# Antibody Fv variants against cytochrome b5 domain-containing protein 1

The target was the cytochrome b5 heme-binding domain of human cytochrome b5 domain-containing protein 1.

Target sequence: RRYFTPAEVAQHNRPEDLWVSYLGRVYDLTSLAQEYKGNLLLKPIVEVAGQDISHWFDPKTRDIRKH

Starting heavy and light chains, each numbered sequentially: VH: EVQLVESGGGLVQPGGSLRLSCAASGFTISKSNMNWVRQAPGKGLEWVGEIPPFISPETTHYAESVKGRFTISRDDSKNSLYLQMNSLKTEDTAVYYCAREGDALMLLLFGETLEAPWGQGTTVTVSS VL: DIVMTQTPLSLSVTPGQPASISCKSSQSLQLGPGISGLNWVLQKPGQSPQRLIYEASNRASGVPDRFSGSGSGTDFTLKISRVEAEDVGVYYCMQTFDDNTFGQGTKLEIK

In silico complex, binder last:
């Protein structure tokens, strides 16, 4: 069941208020983003704030796709 | 090894209450989608409800047949899942299982396993 | 409200022969490109359920390769290439697209 629309998820699109969706579920990554503030590994997460990230994973291997 | 162990089943009269427990080992329960599933005698599996991982803004949700009567919760310090059952009916008689659903995002973010164990089940009998 | 329909409901198979179980959903279970919210679960006699297949076609850890899943959208199939005595039990499909809904189950027996 989808509890939030894409428009609702998109409202949470800042490092201080960061949601993503993945395979129909929603995740609040704000604390993770704040914990690693200034870390280059955090940049991919901040860049997708408020977006669906289902395309990050190869559907057959479940490995993260290159970006 | 990932494992789930249910407890708290028993005999209860219609209208009564019961609390089931599910102890998890080998993974962190707050970083998992956790489910309760039941099986009435001689019948198939029926989903009861789920609780999402701690980083989800989504709430617990339930099958229509139990909504308003059952509540799922967890205690992260005990790595345990609970099912509070109120206003029990004879139709609630079943074996109750807890089950884990893994996902690739929780593996990526926290290193949580993709394993999806089921517990052994605990029996609830609602009878006069 | 997603309805899951399994066929057949009962299956009697000679050891070593193949078996096939169909599962149809009342609506698409597609979660993303190439990803369906459809699992297969086996409950052996006197045991708790165990996951066999997740996301329509991925075998769970420890599941023999004689089990395979296929399908997309609304039509899914579980195949056992050579049935063994240990495969006896009830097979359920379960959608994970919206809540979790089970099919009625397919009882597999050895004849």
């Amino acid at each position: 069941r989808r509890y939030f629309t894409p428009a609702e998820v998109a409202q949470h699109n800042r490092p201080e208020d960061l949601w993503v969706s993945y395979l129909g579920r929603v995740y609040d990554l704000t604390s993770l983003a704040q914990e690693y503030k200034g870390n280059l590994l955090l940049k991919p997460i901040v860049e997708v704030a408020g977006q669906d990230i289902s395309h990050w994973f190869d559907p057959k291997t479940r490995d993260i796709r290159k970006h | 090894e990932v494992q789930l162990v249910e407890s708290g089943g028993g005999l209860v009269q219609p209208g009564g209450s019961l609390r089931l427990s599910c102890a998890a080992s080998g993974f962190t329960i707050s970083k998992s989608n956790m489910n309760w599933v039941r099986q009435a005698p001689g019948k198939g599996l029926e989903w009861v409800g789920e609780i999402p991982p701690f980083i989800s803004p989504e709430t617990t949700h339930y099958a229509e047949s139990v909504k308003g009567r059952f509540t799922i919760s967890r205690d992260d310090s005990k790595n345990s899942l609970y099912l509070q059952m109120n206003s029990l009916k004879t139709e609630d008689t079943a074996v109750y299982y807890c089950a884990r659903e893994g996902d690739a995002l929780m593996l990526l973010l926290f290193g949580e396993t993709l394993e999806a164990p089921w517990g052994q089940g605990t029996t609830v009998t609602v009878s006069s | 409200d997603i309805v899951m329909t399994q066929t057949p409901l009962s299956l009697s198979v000679t050891p070593g022969q193949p078996a096939s179980i169909s599962c149809k959903s009342s609506q698409s279970l597609q979660l993303g490109p190439g990803i369906s919210g459809l699992n297969w679960v086996l409950q052996k006699p006197g045991q708790s359920p165990q996951r066999l297949i997740y996301e329509a076609s991925n075998r769970a850890s420890g599941v023999p390769d004689r089990f395979s899943g296929s399908g997309s959208g609304t039509d899914f199939t579980l195949k056992i290439s050579r049935v063994e005595a240990e495969d006896v039990g009830v097979y359920y499909c379960m959608q994970t697209f919206d809540d979790n809904t089970f099919g009625q189950g397919t009882k597999l027996e050895i004849k």

All structures and binding outcomes were computational predictions, not measurements.

## Heavy N33Q and I55L, light D99Q

The predicted effect of heavy N33Q and I55L with light D99Q was neither stronger nor weaker binding. Heavy Gln33 hydrogen-bonded to target Arg25, which asparagine had only grazed, while light Gln99 gave up a salt bridge to target Arg1. Heavy Leu55 traded target Tyr27 for Leu32. Gains and losses may have cancelled, and the starting design remained the baseline.

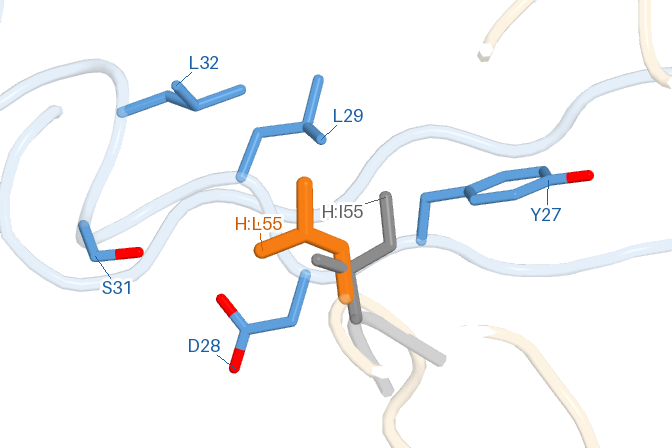
Heavy I55L, old side chain gray and new orange, with target Tyr27, Asp28 and Leu32 in blue. Dashes in these pictures mark polar contacts in a single prediction; the discussion ignores those that don't recur across predictions.

## Heavy L105Y, light D98Q

For heavy L105Y with light D98Q, the predicted verdict was an equivalent binder. In CDR-H3, heavy Tyr105 kept target Phe57 and reached Pro59 but left Tyr27 and Ile53. Light Gln98 still bonded to the backbone of target Arg1. The binder shifted position, and neither mutation was kept.

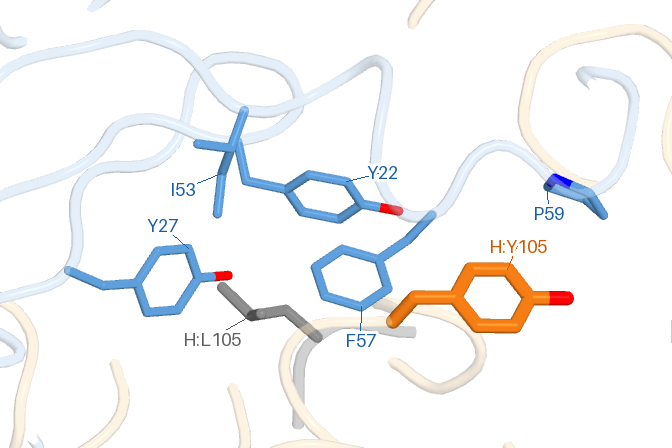
Heavy L105Y with target Tyr22, Tyr27, Ile53, Phe57 and Pro59.

## Heavy I55L and E58D

With heavy I55L and E58D in CDR-H2, modelled affinity probably fell, so the baseline stood. Heavy Glu58 had lain against target Tyr3, Phe4, Arg25 and Val26; the shorter aspartate met Arg2 instead. Heavy Leu55 moved to target Leu29. The binder repositioned and lost the salt bridge from heavy Glu50 to target Arg25, a possible cost.

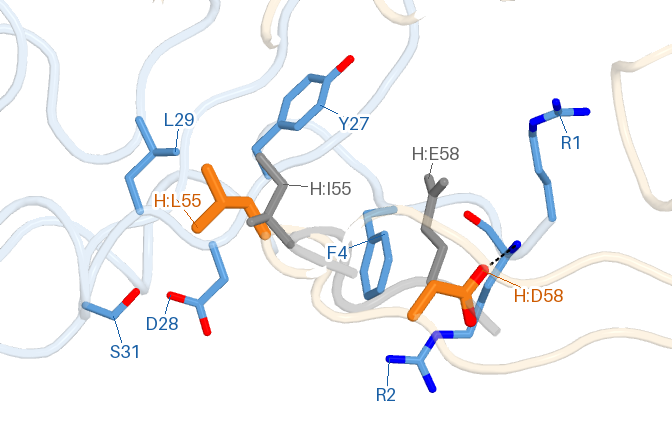
Heavy E58D and I55L with target Arg2, Phe4, Tyr27 and Leu29.

## Heavy E58L, light D98E

The heavy E58L, light D98E mutant showed unchanged predicted binding and was set aside. Both residues lost hydrogen bonds to the target backbone and settled against its N-terminal segment. The binder moved and again lost the bridge between heavy Glu50 and target Arg25, so that loss alone seemed insufficient to explain the preceding result.

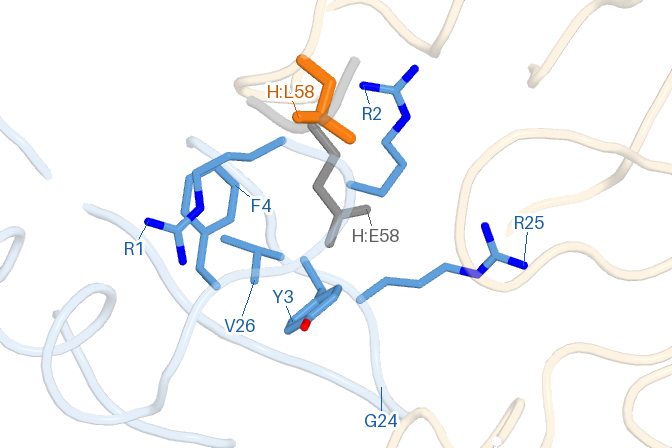
Heavy E58L with target Arg1, Arg2, Phe4, Arg25 and Val26.

## Heavy N33D and I55G, light Q30L

With heavy N33D and I55G plus light Q30L, recognition was expected to deteriorate, and the baseline stayed. Heavy Asp33 gained a salt bridge to target Arg25, and light residue 30 made no lasting contact either way. Heavy Gly55 lost isoleucine's contact with target Tyr27 and its backbone bond to Asp28. Removing that side chain, and perhaps loosening the loop, plausibly outweighed the new charge pair.

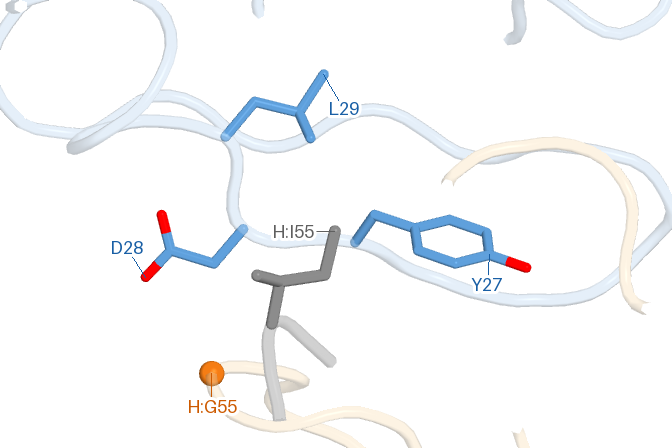
Heavy I55G with target Tyr27, Asp28 and Leu29.

## Heavy P57V

The heavy P57V mutant gained predicted affinity and became the baseline. Valine kept proline's contacts with target Phe4, Trp19, Val26 and Tyr27, added Asp28, and formed a backbone hydrogen bond with Val26. Proline lacks an amide hydrogen, so valine probably helped by supplying one while remaining compact and nonpolar. The gain came despite heavy Glu101 losing its salt bridge to target Arg25.

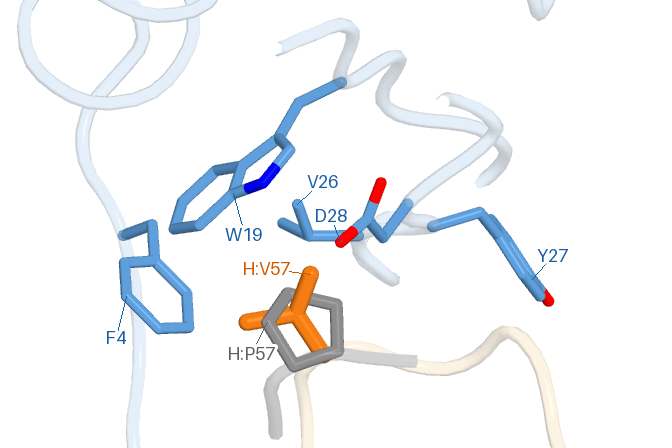
Heavy P57V with target Phe4, Trp19, Val26, Tyr27 and Asp28.

## Heavy L107K, light G32Y

The predicted effect of heavy L107K with light G32Y was stronger binding, and both were carried forward. Neither original residue had engaged the target consistently. Now heavy Lys107 formed a salt bridge with target Asp63, and light Tyr32 in CDR-L1 rested against target Ser54 and His55. Either addition, or both, could have been responsible.

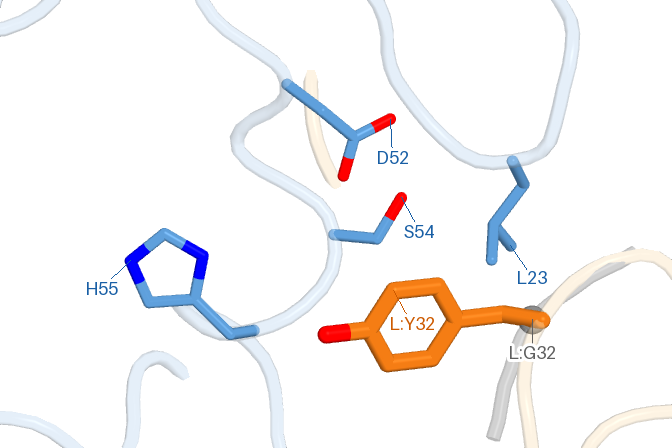
Light G32Y with target Ser54 and His55.

## Heavy D103V and L108F, light G34D

For heavy D103V and L108F with light G34D, the computed verdict was a slightly improved binder, which became the baseline. Heavy Val103 exchanged a hydrogen bond to target Tyr27 for nonpolar contact with Tyr22. Heavy Phe108 met target Trp56, Phe57 and Ile64 as leucine had, perhaps filling that largely aromatic patch better. Light Asp34 found no stable partner, and individual contributions were unresolved.

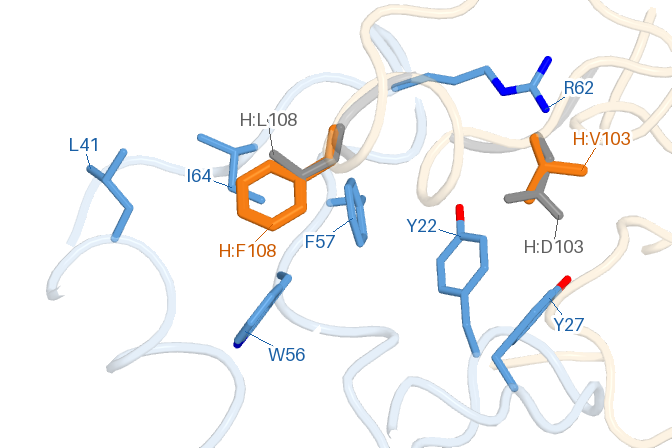
Heavy L108F and D103V with target Tyr22, Tyr27, Trp56, Phe57 and Ile64.

## Heavy I55Y, light I35A

With heavy I55Y and light I35A, predicted affinity fell, and neither was kept. Heavy Tyr55 preserved the backbone bond to target Asp28 but left Tyr27 for Leu29. Light Ala35 still touched target Leu23 but no longer reached Pro59. Poorer nonpolar fit at either site could have explained the decline.

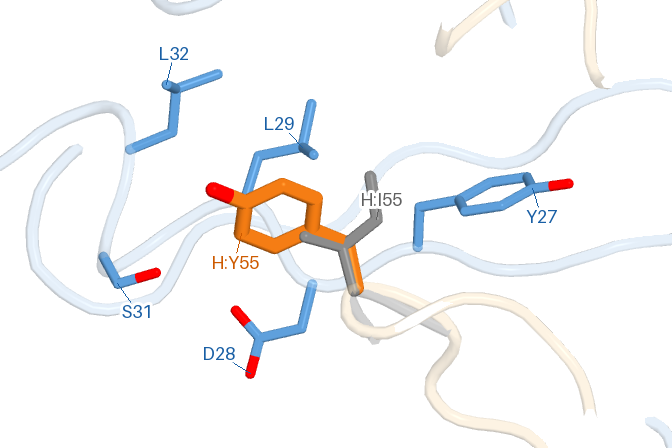
Heavy I55Y with target Tyr27, Asp28, Leu29 and Leu32.

## Heavy I55Y and A104M

The heavy I55Y, A104M mutant showed reduced modelled binding, leaving the baseline unchanged. Heavy Tyr55 retained target Tyr27 this time, while heavy Met104 lost alanine's contact with target Tyr22. The bridge from heavy Lys107 to target Asp63 also disappeared. The tyrosine shared with the preceding mutant may have been too bulky, though it was never tested alone.

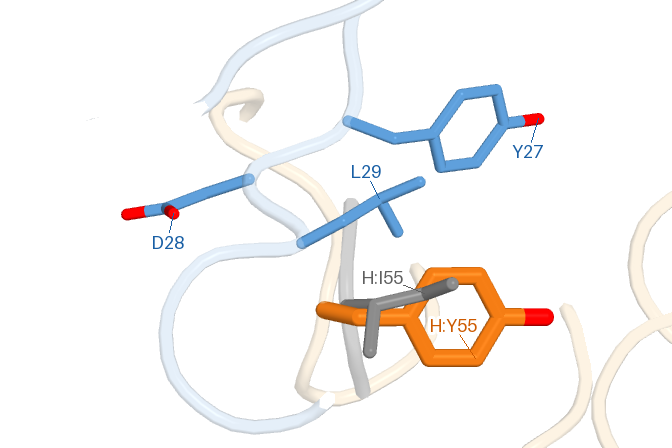
Heavy I55Y with target Tyr27, Asp28 and Leu29.

## Heavy N33W, light N58Y

With heavy N33W and light N58Y, recognition was expected to improve, and both entered the baseline. Heavy Trp33 in CDR-H1 lay against target Arg25 and Tyr27, hydrogen-bonding to the latter, where asparagine had hardly made contact. In CDR-L2, light Tyr58 replaced a bond to the backbone of target Pro59 with packing across Pro59 and Lys60. Either aromatic side chain might have helped by covering more surface.

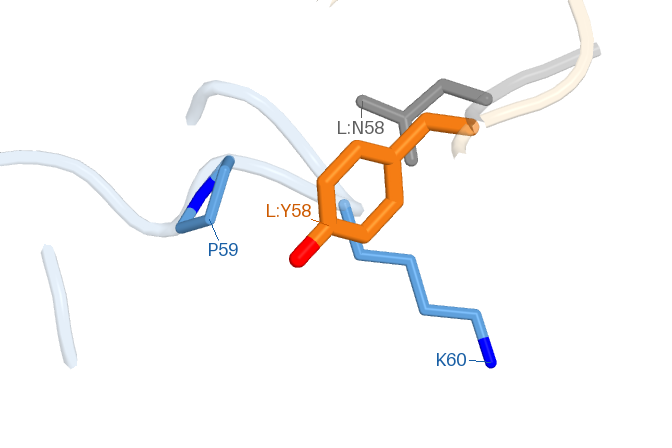
Light N58Y with target Pro59 and Lys60.

## Heavy F108M and F110G

The heavy F108M, F110G mutant lost predicted affinity and was dropped. Heavy Met108 kept phenylalanine's target partners, Leu41, Trp56, Phe57 and Ile64, and added Ile45. Heavy Gly110 lost target Leu32 and only brushed Tyr36. The glycine was the more visible liability, although losing either ring could have mattered.

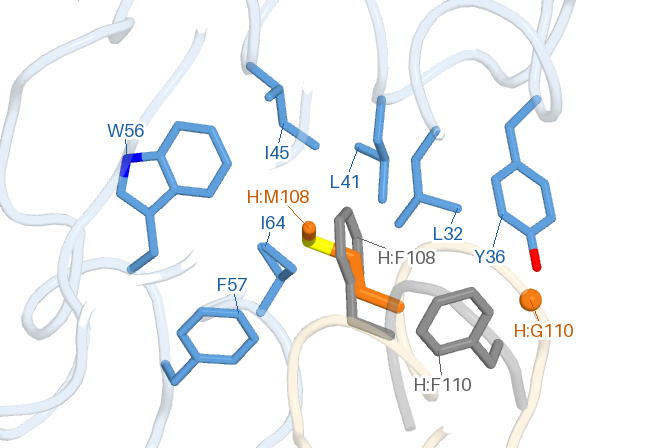
Heavy F108M and F110G with target Leu32, Tyr36, Leu41, Trp56 and Phe57.

## Heavy W33N

The computed effect of reverting with heavy W33N was neither stronger nor weaker binding, so the baseline kept tryptophan. Asparagine surrendered target Tyr27 and most contact with Arg25, while heavy Ser56 and Val57 picked up target Tyr27. This tolerance suggested that light N58Y had supplied most of the pair's earlier gain.

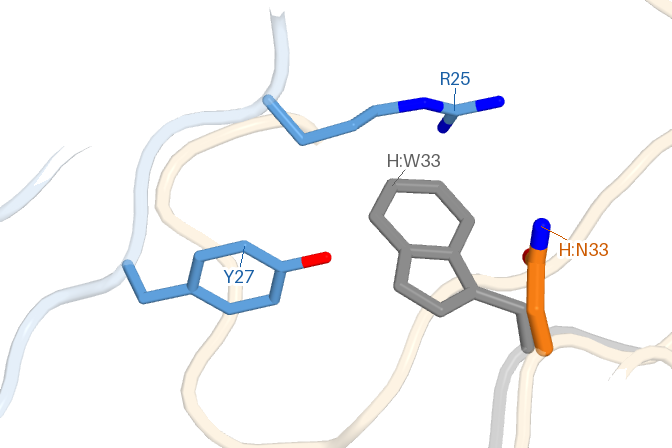
Heavy W33N with target Arg25 and Tyr27.

## Heavy L114Q, light D98V

For heavy L114Q with light D98V, the predicted verdict was an equivalent binder, and neither was adopted. Heavy Gln114 added a hydrogen bond to target Arg62. Light Val98 touched target Arg1 and Tyr3 but lacked aspartate's salt bridge and hydrogen bond to them. The polar changes may have offset each other.

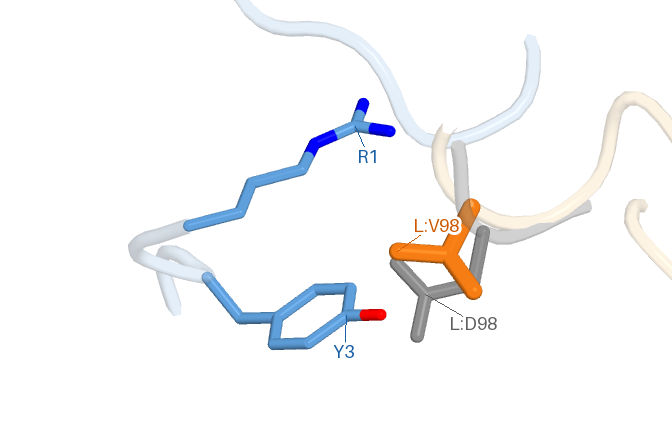
Light D98V with target Arg1 and Tyr3.

## Final design

The best design carried heavy N33W, P57V, D103V, L107K and L108F with light G32Y, G34D and N58Y. It was predicted to bind far better than the start, through a confidently modelled interface.

Final sequences: VH: EVQLVESGGGLVQPGGSLRLSCAASGFTISKSWMNWVRQAPGKGLEWVGEIPPFISVETTHYAESVKGRFTISRDDSKNSLYLQMNSLKTEDTAVYYCAREGVALMKFLFGETLEAPWGQGTTVTVSS VL: DIVMTQTPLSLSVTPGQPASISCKSSQSLQLYPDISGLNWVLQKPGQSPQRLIYEASYRASGVPDRFSGSGSGTDFTLKISRVEAEDVGVYYCMQTFDDNTFGQGTKLEIK

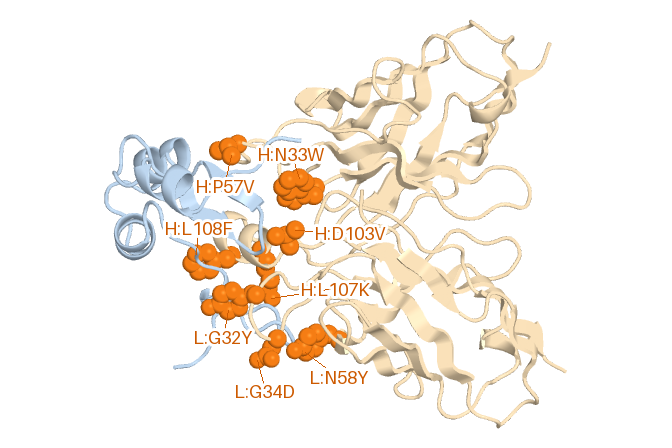
The final complex, target pale blue and binder pale orange, with side chains that differ from the start as orange spheres.

## What the target wants from a binder

In CDR-H2, the predictions favored backbone pairing with target Val26 and Asp28, supported by branched nonpolar side chains. Heavy Val57 in place of proline was the only gain made by a single mutation. Heavy Ile55 suited target Tyr27 and Leu29, with leucine tolerated in one combination.

In CDR-H3, they favored a mostly hydrophobic surface: heavy Val103 against target Tyr22, heavy Phe108 against target Trp56, Phe57 and Ile64, and heavy Phe110 against target Leu32. Around it, the better designs placed positively charged heavy Lys107 by target Asp63, aromatic light Tyr32 by target His55, and light Tyr58 by target Pro59. These preferences came from combined mutations.

Acidic residues faced target Arg1 and Arg25, but heavy 58 and light 98 and 99 accepted neutral replacements in combination, and heavy 33 did not need tryptophan. The predictions argued against proline at heavy 57 and, less directly, against glycine or tyrosine at heavy 55, glycine at heavy 110, enlarging heavy Ala104 or trimming light Ile35.